# A nanobody against the glucitol operon repressor

Our target is the glucitol operon repressor from Eubacteriales. The site we will look at combines helix, strand and loop, with polar groups beside hydrophobic side chains.

Here is the target sequence: MFAVERIRLIKELLTDKKHIDVSTLSSLLNVSEVTIRRDLEKLENQGFLTRTHGGAVINDTSVYEDIPYDSNAEEDPLLQYRSEISDIAVQLIEDNDVILLSPGPTNLQIAKKLSSKRNVTILTNDLNIAGELSSNAGNKVILPGGDLDPVTLNLSGKLTEENIRNFYVNQAFIEVDGVSLARGYTLQDINKTSVVKEMLNISHQKIIVCPYKAFDFIAFSQLAPISIANKVITNPQISDNYKNYFFENNIQLFTAFNTYEGGI

And here is the starting binder, a nanobody of 118 residues: QVKLEESGGGLVQAGGSLRLSCAASGSTSSINWMGWFRQAPGKEREFVADIRLDGGVTYYADSVKGRFTIYRDNYKNTVYLQMNSLKPEDTAVYYCNAQDSEDLTKYWGQGTQVTVSS

Backbone model:
């Protein structure tokens, strides 16, 4: 086995398992423990892992667990709820539409489902979403530019905000971390808030997307009053006080058990 | 605080015209969208038209497209709805709204009645 192939396999195993012993790697790769320790030393010097007494632990970005791209993708506990939301959201998007997708894993699911649409223009500051959309020849993707956060892969900063102000979109799908009657919509990452405010300001239709678990949660940074939304897409499990609020305030609510609420 | 005052409503015969106006007062420097909604008796409030005050981008409901025109004056604080070829189904209370770009608050006027007789 070539050293390059061995290093690649070690990286893959540590990405999957997070921690592995030298003896286990030696057995799986059919090489000596001395060879494995040398490989782990090289990977540690590159910043990929931290060596332990008998193995290695992958260096990760668990500090940013809310980052849309998760290397443990098979175990997104909210994936089914995001899939419900994205199925509904795609039905609101017609051919030739001009839309915006804010950062987040729910909007990433929307992006994955846009291949059935044609001549849609999508503005986003999330490189994960732009990357997903890049294989779709029938639609156009616009990135506003600016400072790239290497952890979130989001564009942000003054240049991003200024460039966003130069666009107008028909529908903005704004993913939020918290919804409450007291605090409105909230985001966990303060660095997103100013960019997402600009996204709200350039859009004709403001569509809030989040799983039902975001309701009754107040994240760190206040984004907007709950009344700013034209439409909200979520799961059916939200409490009746939100359903009543949306109806009374001319905010159209969409859920998988879509009982016609607030009228379209 | 922003206050919206609608005017120009009234009674008109089918096929006639009216012009609604909405004057915004108070802390208006950050208002970026203004528009009109309407509510007929026994019906839900529905979108009619809106305009982005910066750049003049407009949107219309399908039911009014080609008959109604939203525009602003040379002062950012007043928006008009020119309603032509009026029909009895246009009978409603027309509400002005505005959005603040800094705190994202929506403001509503008290409404003006439009009645179209056959």
């Amino acid at each position: 086995m070539f050293a390059v192939e061995r290093i690649r396999l070690i990286k893959e195993l540590l990405t999957d398992k997070k921690h592995i012993d030298v003896s286990t790697l030696s057995s799986l790769l059919n090489v000596s423990e001395v060879t494995i320790r040398r490989d782990l030393e090289k990977l540690e010097n590159q910043g990929f892992l931290t060596r332990t007494h008998g193995g290695a632990v992958i260096n990760d970005t668990s500090v940013y667990e809310d980052i849309p791209y998760d290397s443990n993708a098979e175990e997104d506990p909210l994936l089914q709820y995001r899939s419900e939301i994205s199925d509904i959201a795609v039905q609101l998007i017609e051919d030739n539409d001009v839309i915006l997708l804010s950062p987040g894993p729910t909007n990433l699911q929307i992006a994955k489902k846009l291949s059935s649409k044609r001549n849609v223009t999508i503005l986003t500051n999330d490189l994960n979403i732009a990357g997903e959309l890049s294989s779709n020849a029938g639609n156009k993707v616009i990135l506003p530019g600016g400072d790239l956060d290497p952890v979130t892969l989001n564009l942000s900063g003054k240049l991003t905000e200024e460039n966003i102000r130069n666009f107008y979109v028909n529908q903005a799908f704004i993913e939020v971390d918290g919804v409450s009657l007291a605090r409105g919509y909230t985001l966990q990452d303060i660095n997103k808030t100013s960019v997402v405010k600009e996204m709200l300001n350039i859009s004709h239709q403001k569509i809030i997307v989040c799983p039902y678990k975001a309701f009754d949660f107040i994240a760190f940074s206040q984004l907007a009053p709950i009344s700013i939304a034209n439409k909200v897409i979520t799961n059916p499990q939200i409490s009746d006080n939100y359903k009543n609020y949306f109806f009374e305030n001319n905010i159209q609510l969409f859920t998988a058990f879509n009982t016609y609420e607030g009228g379209i | 605080q922003v206050k919206l005052e609608e005017s120009g409503g009234g009674l008109v015969q089918a096929g006639g015209s009216l012009r609604l106006s909405c004057a915004a007062s108070g802390s208006t420097s950050s208002i970026n969208w203004m528009g009109w909604f309407r509510q007929a008796p026994g019906k839900e409030r529905e979108f009619v038209a809106d305009i982005r005050l910066d750049g003049g981008v407009t949107y219309y409901a399908d039911s009014v497209k080609g008959r109604f025109t939203i525009y602003r004056d040379n002062y950012k604080n007043t928006v008009y709805l020119q309603m032509n070829s009026l029909k009895p189904e246009d009978t409603a209370v027309y509400y002005c709204n505005a959005q603040d770009s800094e705190d994202l608050t929506k403001y509503w006027g008290q409404g003006t009645q439009v009645t179209v007789s056959s």

Numbering runs sequentially along each chain, without an antibody scheme. Every structure and outcome here reflects a computed view of the interface, and none is a laboratory measurement.

Let's get our bearings. The target's Asn201, on a helix, forms hydrogen bonds with all three binder loops: Asn32 and Trp33 in CDR1, Arg52 in CDR2, and Gln99 and Ser101 in CDR3. CDR2 also meets the target's loop residues Tyr168, Asn170 and His204, while CDR3 covers its hydrophobic Leu200, Ala224 and Ile228. Each round modifies the current lead, which begins as this starting design.

## Round 1: V57L/S101I/K106L

With V57L/S101I/K106L, the predicted interaction with the target suffers badly. In the current lead, Val57 rests against the target's Tyr168, Ser101 bonds through its backbone to Asn201, and Lys106 lies along Ile228 and bonds to its backbone. A leucine side chain cannot supply that last hydrogen bond. But the variant cannot be placed reliably on the target, so we cannot single out a cause.

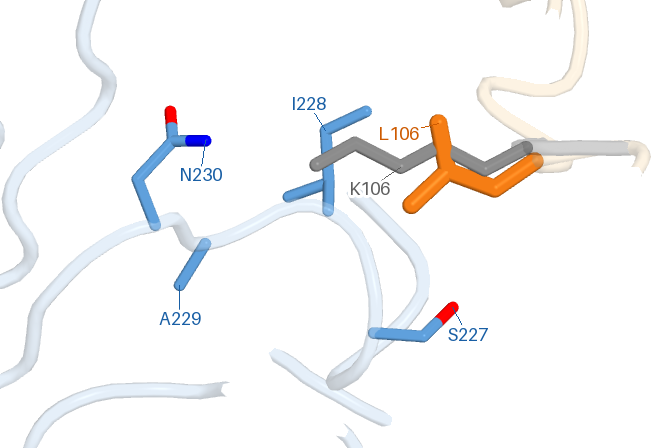
K106L, overlaid on the earlier pose near the target's Ile228 and Asn230, with the old side chain gray, the new one orange and target residues blue. Dashes in these pictures mark polar contacts in a single prediction; a bond that most other predictions lack is treated as absent in the text.

## Round 2: D50E/G55S/L104S

D50E/G55S/L104S makes predicted binding much weaker. In CDR2, Asp50 normally hydrogen-bonds to the target's His204, and Gly55 grazes Tyr168. In CDR3, Leu104 covers the hydrophobic patch. No dependable binding geometry emerges for the variant. Serine may leave that patch uncovered, or the longer glutamate may misalign the bond to histidine.

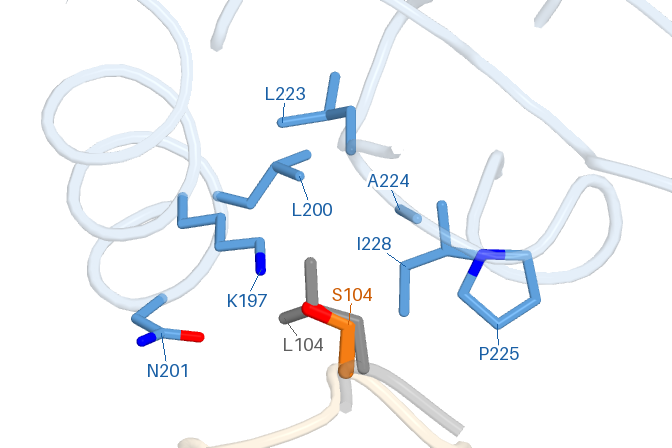
L104S beside the target's Leu200, Ala224 and Ile228.

## Round 3: D54E/Y59F/S101L

With D54E/Y59F/S101L in place, the binder is expected to bind far worse. The current lead's Asp54 only skims the target's Tyr168, whereas Tyr59 sits against Asn170 and His204. Phenylalanine keeps that ring but drops its hydroxyl, and Leu101 adds hydrophobic bulk near the target's Asn201. The new arrangement is too uncertain to tell us which matters.

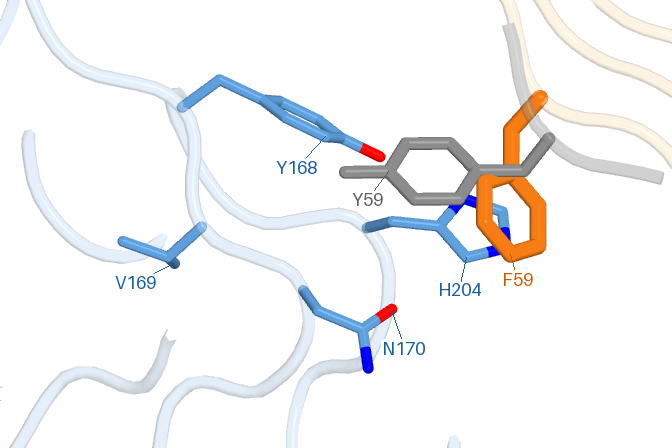
Y59F with the target's Val169, Asn170 and His204.

## Round 4: R52N/L104Y/K106N

The bottom line on R52N/L104Y/K106N is much poorer predicted binding. Arg52 ordinarily lies against the target's Tyr168 and bonds to the backbone of Asn201, while Lys106 reaches the backbone of Ile228. Asparagine may be too short for either job, and tyrosine may crowd the patch under Leu104. Without a trustworthy model of this complex, those remain guesses.

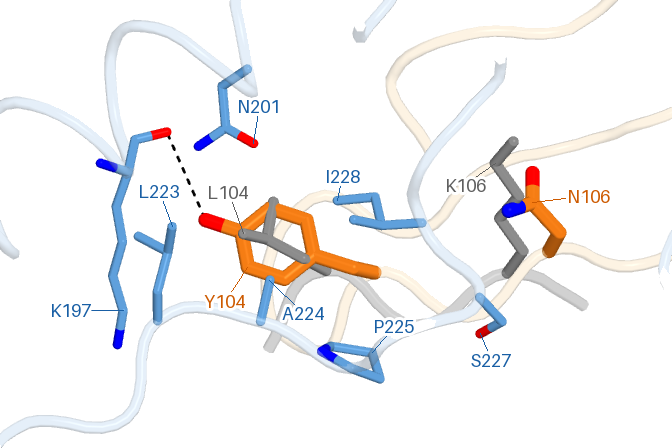
L104Y/K106N near the target's Ala224, Pro225 and Ile228.

## Round 5: V57L

When V57L alone enters the current lead, predicted binding is weakened. Valine contacts the target's Tyr168, and with leucine the binder's placement becomes uncertain. Both are hydrophobic, so I would infer that the longer shape fits less well in this particular version of CDR2.

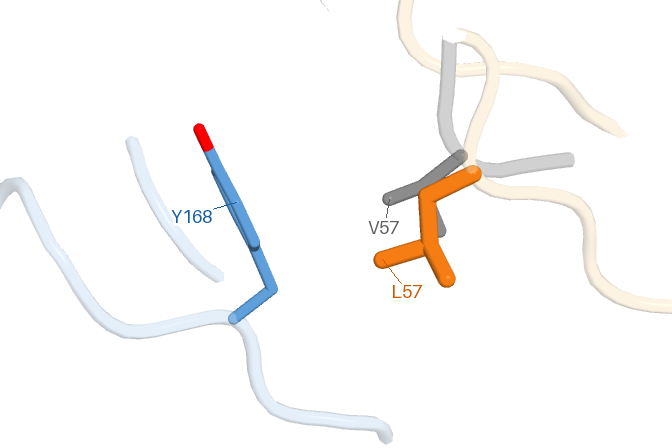
V57L next to the target's Tyr168.

## Round 6: Y59D

Bearing the Y59D substitution, the binder is predicted to bind far less strongly. Tyr59 offers a broad aromatic face to the target's Asn170 and His204, and aspartate replaces it with a short, charged group. We have no reliable new contacts to inspect, but losing that surface, or bringing a charge into it, plausibly explains the cost.

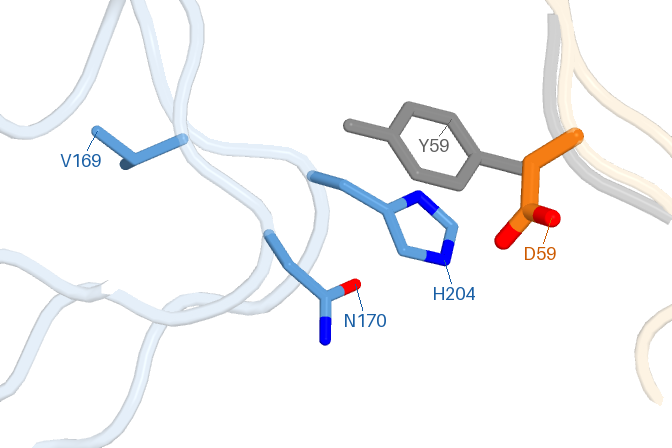
Y59D, overlaid on the earlier pose, with the target's Val169, Asn170 and His204.

## Round 7: S101K

The modelled interaction between the target and the S101K variant is essentially unaffected. Lysine keeps the hydrogen bond that serine makes to the target's Asn201. That bond uses the binder's backbone, which probably explains why such a different side chain is tolerated. The starting design remains the current lead.

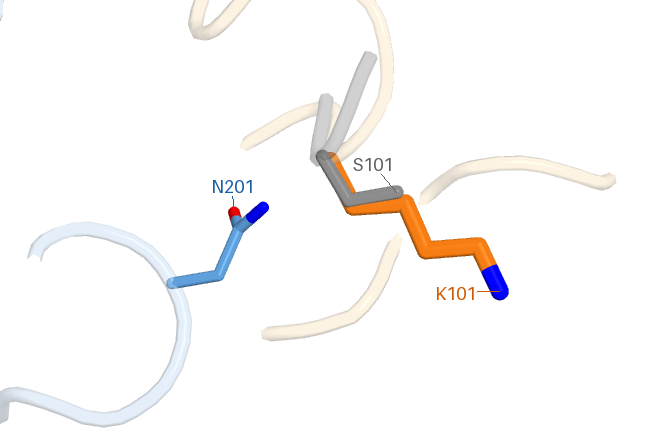
S101K beside the target's Asn201.

## Round 8: D103P/K106R

D103P/K106R makes computed binding much weaker. In the current lead's CDR3, Asp103 just brushes the target's Pro225, and Lys106 engages Ile228. Proline could distort the loop next to Leu104, or arginine's broad tip could fit poorly. The variant has no convincing placement, so contacts cannot settle it.

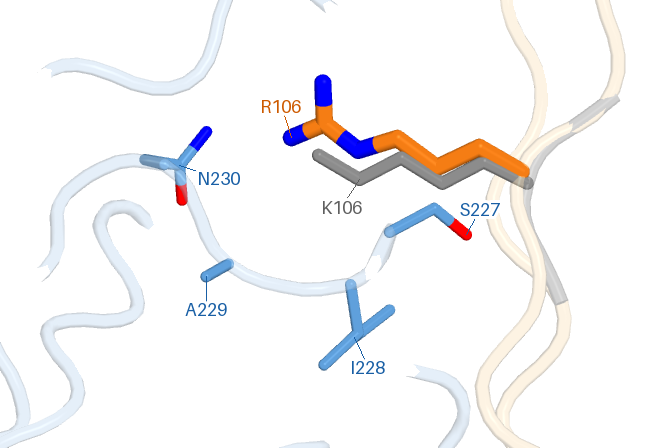
K106R, overlaid on the earlier pose, near the target's Ser227, Ile228 and Asn230.

## Round 9: R52L/G55A

With R52L/G55A in place, the binder is expected to bind the target better. Leu52 stays against the target's Tyr168 but gives up arginine's hydrogen bond to Asn201. Meanwhile, alanine's methyl group makes real contact with Tyr168, which glycine hardly reaches. Closer packing around that ring may outweigh the lost bond, although this round does not separate the substitutions. We carry both forward in the current lead.

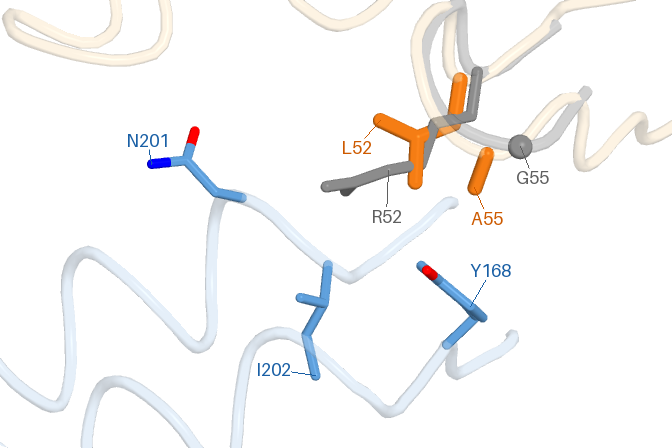
R52L/G55A with the target's Tyr168, Asn201 and Ile202.

## Round 10: S101G/K106V

For S101G/K106V, the bottom line is that predicted binding is about the same. Gly101 preserves the backbone bond to the target's Asn201. Val106 loses lysine's hydrogen bond but still leans on Ile228, suggesting that hydrophobic contact can suffice here. We leave the current lead as it is.

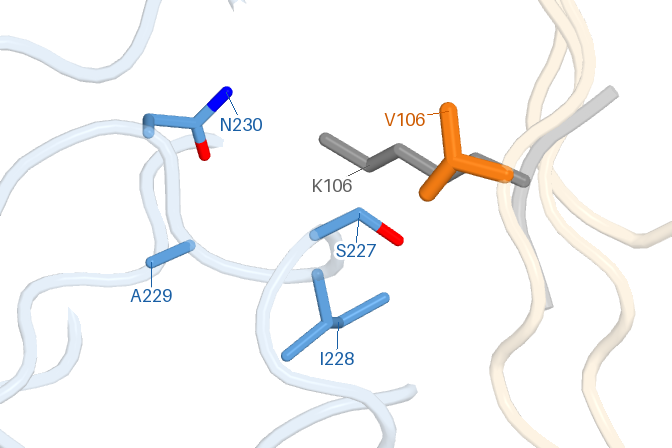
K106V near the target's Ser227, Ile228 and Ala229.

## Round 11: N32V/L52R/V57L

When we introduce N32V/L52R/V57L, predicted binding is left essentially unchanged. Val32 loses asparagine's hydrogen bond to the target's Asn201, while Arg52 regains its bond to that residue's backbone. Leu57 contacts Tyr168, so leucine can be accommodated in this setting. Elsewhere, the binder's Asp54 gains a hydrogen bond to Tyr168, and its Tyr59 loses one that the current lead makes to the target's Val169 backbone. Gains and losses may cancel, and we keep none of these substitutions.

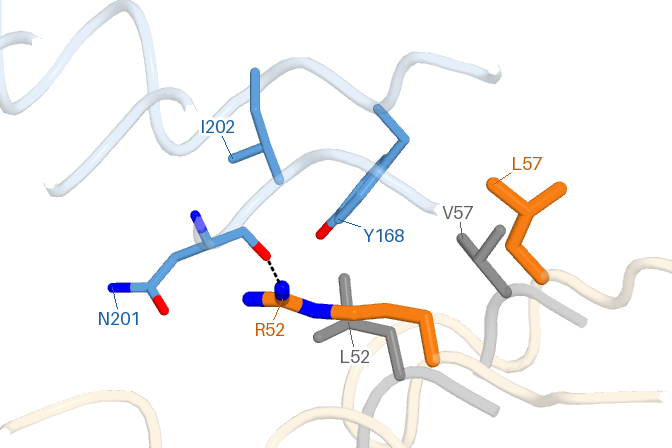
L52R/V57L with the target's Tyr168, Asn201 and Ile202.

## Round 12: L52R/S101G/K106V

Bearing L52R/S101G/K106V, the binder is predicted to bind more strongly. Gly101 and Val106 behave as in round 10, and the two variants differ only at position 52. That comparison favors arginine in this background, probably because it both lies against the target's Tyr168 and bonds to the Asn201 backbone. This becomes the current lead, carrying G55A/S101G/K106V relative to the start.

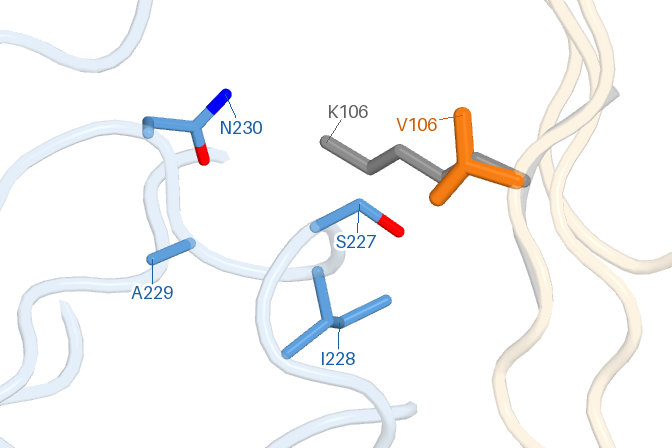
K106V alongside the target's Ile228, Ala229 and Asn230.

## Round 13: N32V

The predicted interaction benefits from N32V. Notice that this CDR1 substitution removes a hydrogen bond to the target's Asn201, leaving only a glancing contact. Over in CDR3, Leu104 now also reaches the target's Lys197. Perhaps the binder settles differently, or the old bond scarcely repays the cost of stripping water from asparagine. The local contacts alone don't explain the gain. Val32 joins the current lead.

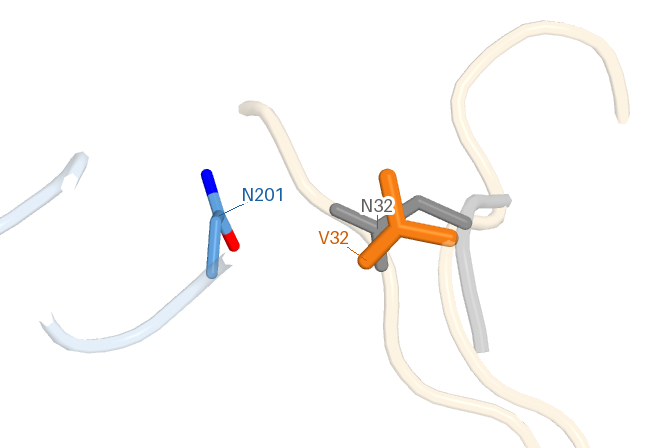
N32V next to the target's Asn201.

## Round 14: A55T/Y59L/G101P

A55T/Y59L/G101P makes predicted binding far weaker. Threonine adds bulk beside the target's Tyr168. Leucine removes both the ring that meets Asn170 and His204 and the hydroxyl that bonds to Val169. Proline constrains the backbone that engages Asn201 and has no amide hydrogen to donate. Any of these could contribute, but the variant's position is too uncertain to say, and the current lead stands.

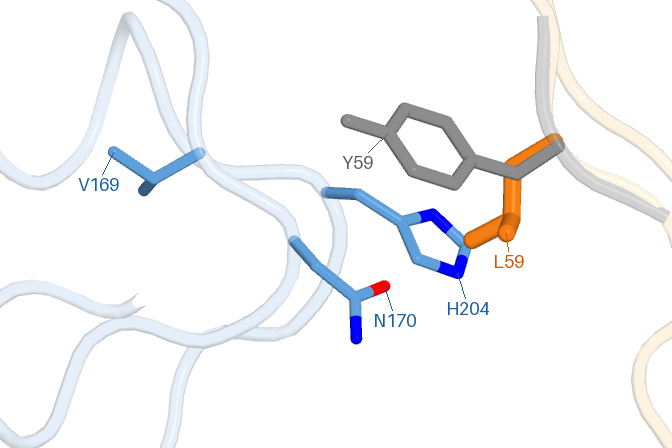
Y59L, overlaid on the earlier pose, with the target's Val169, Asn170 and His204.

## The resulting design: N32V/G55A/S101G/K106V

Our best design comes from round 13. Its interface is confidently modelled, and its predicted binding is far better than that of the starting nanobody.

Here is its sequence: QVKLEESGGGLVQAGGSLRLSCAASGSTSSIVWMGWFRQAPGKEREFVADIRLDAGVTYYADSVKGRFTIYRDNYKNTVYLQMNSLKPEDTAVYYCNAQDGEDLTVYWGQGTQVTVSS

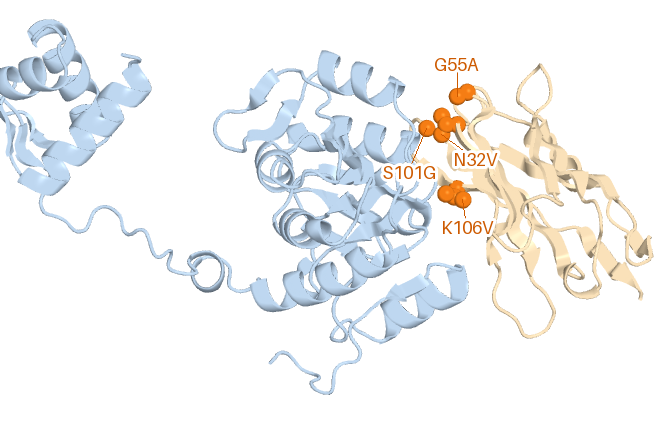
The whole final complex, with the target pale blue, the binder pale orange and the N32V/G55A/S101G/K106V substitutions as orange spheres.

## What this target wants from a binder

So what do the predictions favor? Around the target's Asn201, they favor hydrogen bonds from the binder's Trp33, Arg52, Gln99 and the backbone at 101, where serine, lysine and glycine are all tolerated. At position 32, valine is preferred to asparagine.

Around the target's Tyr168, the favored arrangement is Arg52 with compact hydrophobic neighbors, Ala55 and Val57, although alanine is never tested alone. The target's His204 is met by the binder's Trp33, Phe47, Tyr59 and hydrogen-bonding Asp50. Of these, Tyr59 has the most direct support, while Trp33 and Phe47 are never varied. Around the target's Ile228, the favored design uses the aliphatic Leu104 and Val106.

The clearest thing to avoid is aspartate in place of Tyr59. More tentatively, since these substitutions come only in combinations, the predictions also discourage other replacements of Tyr59, a longer acid at 50, serine or tyrosine at 104, and proline at 101 or 103.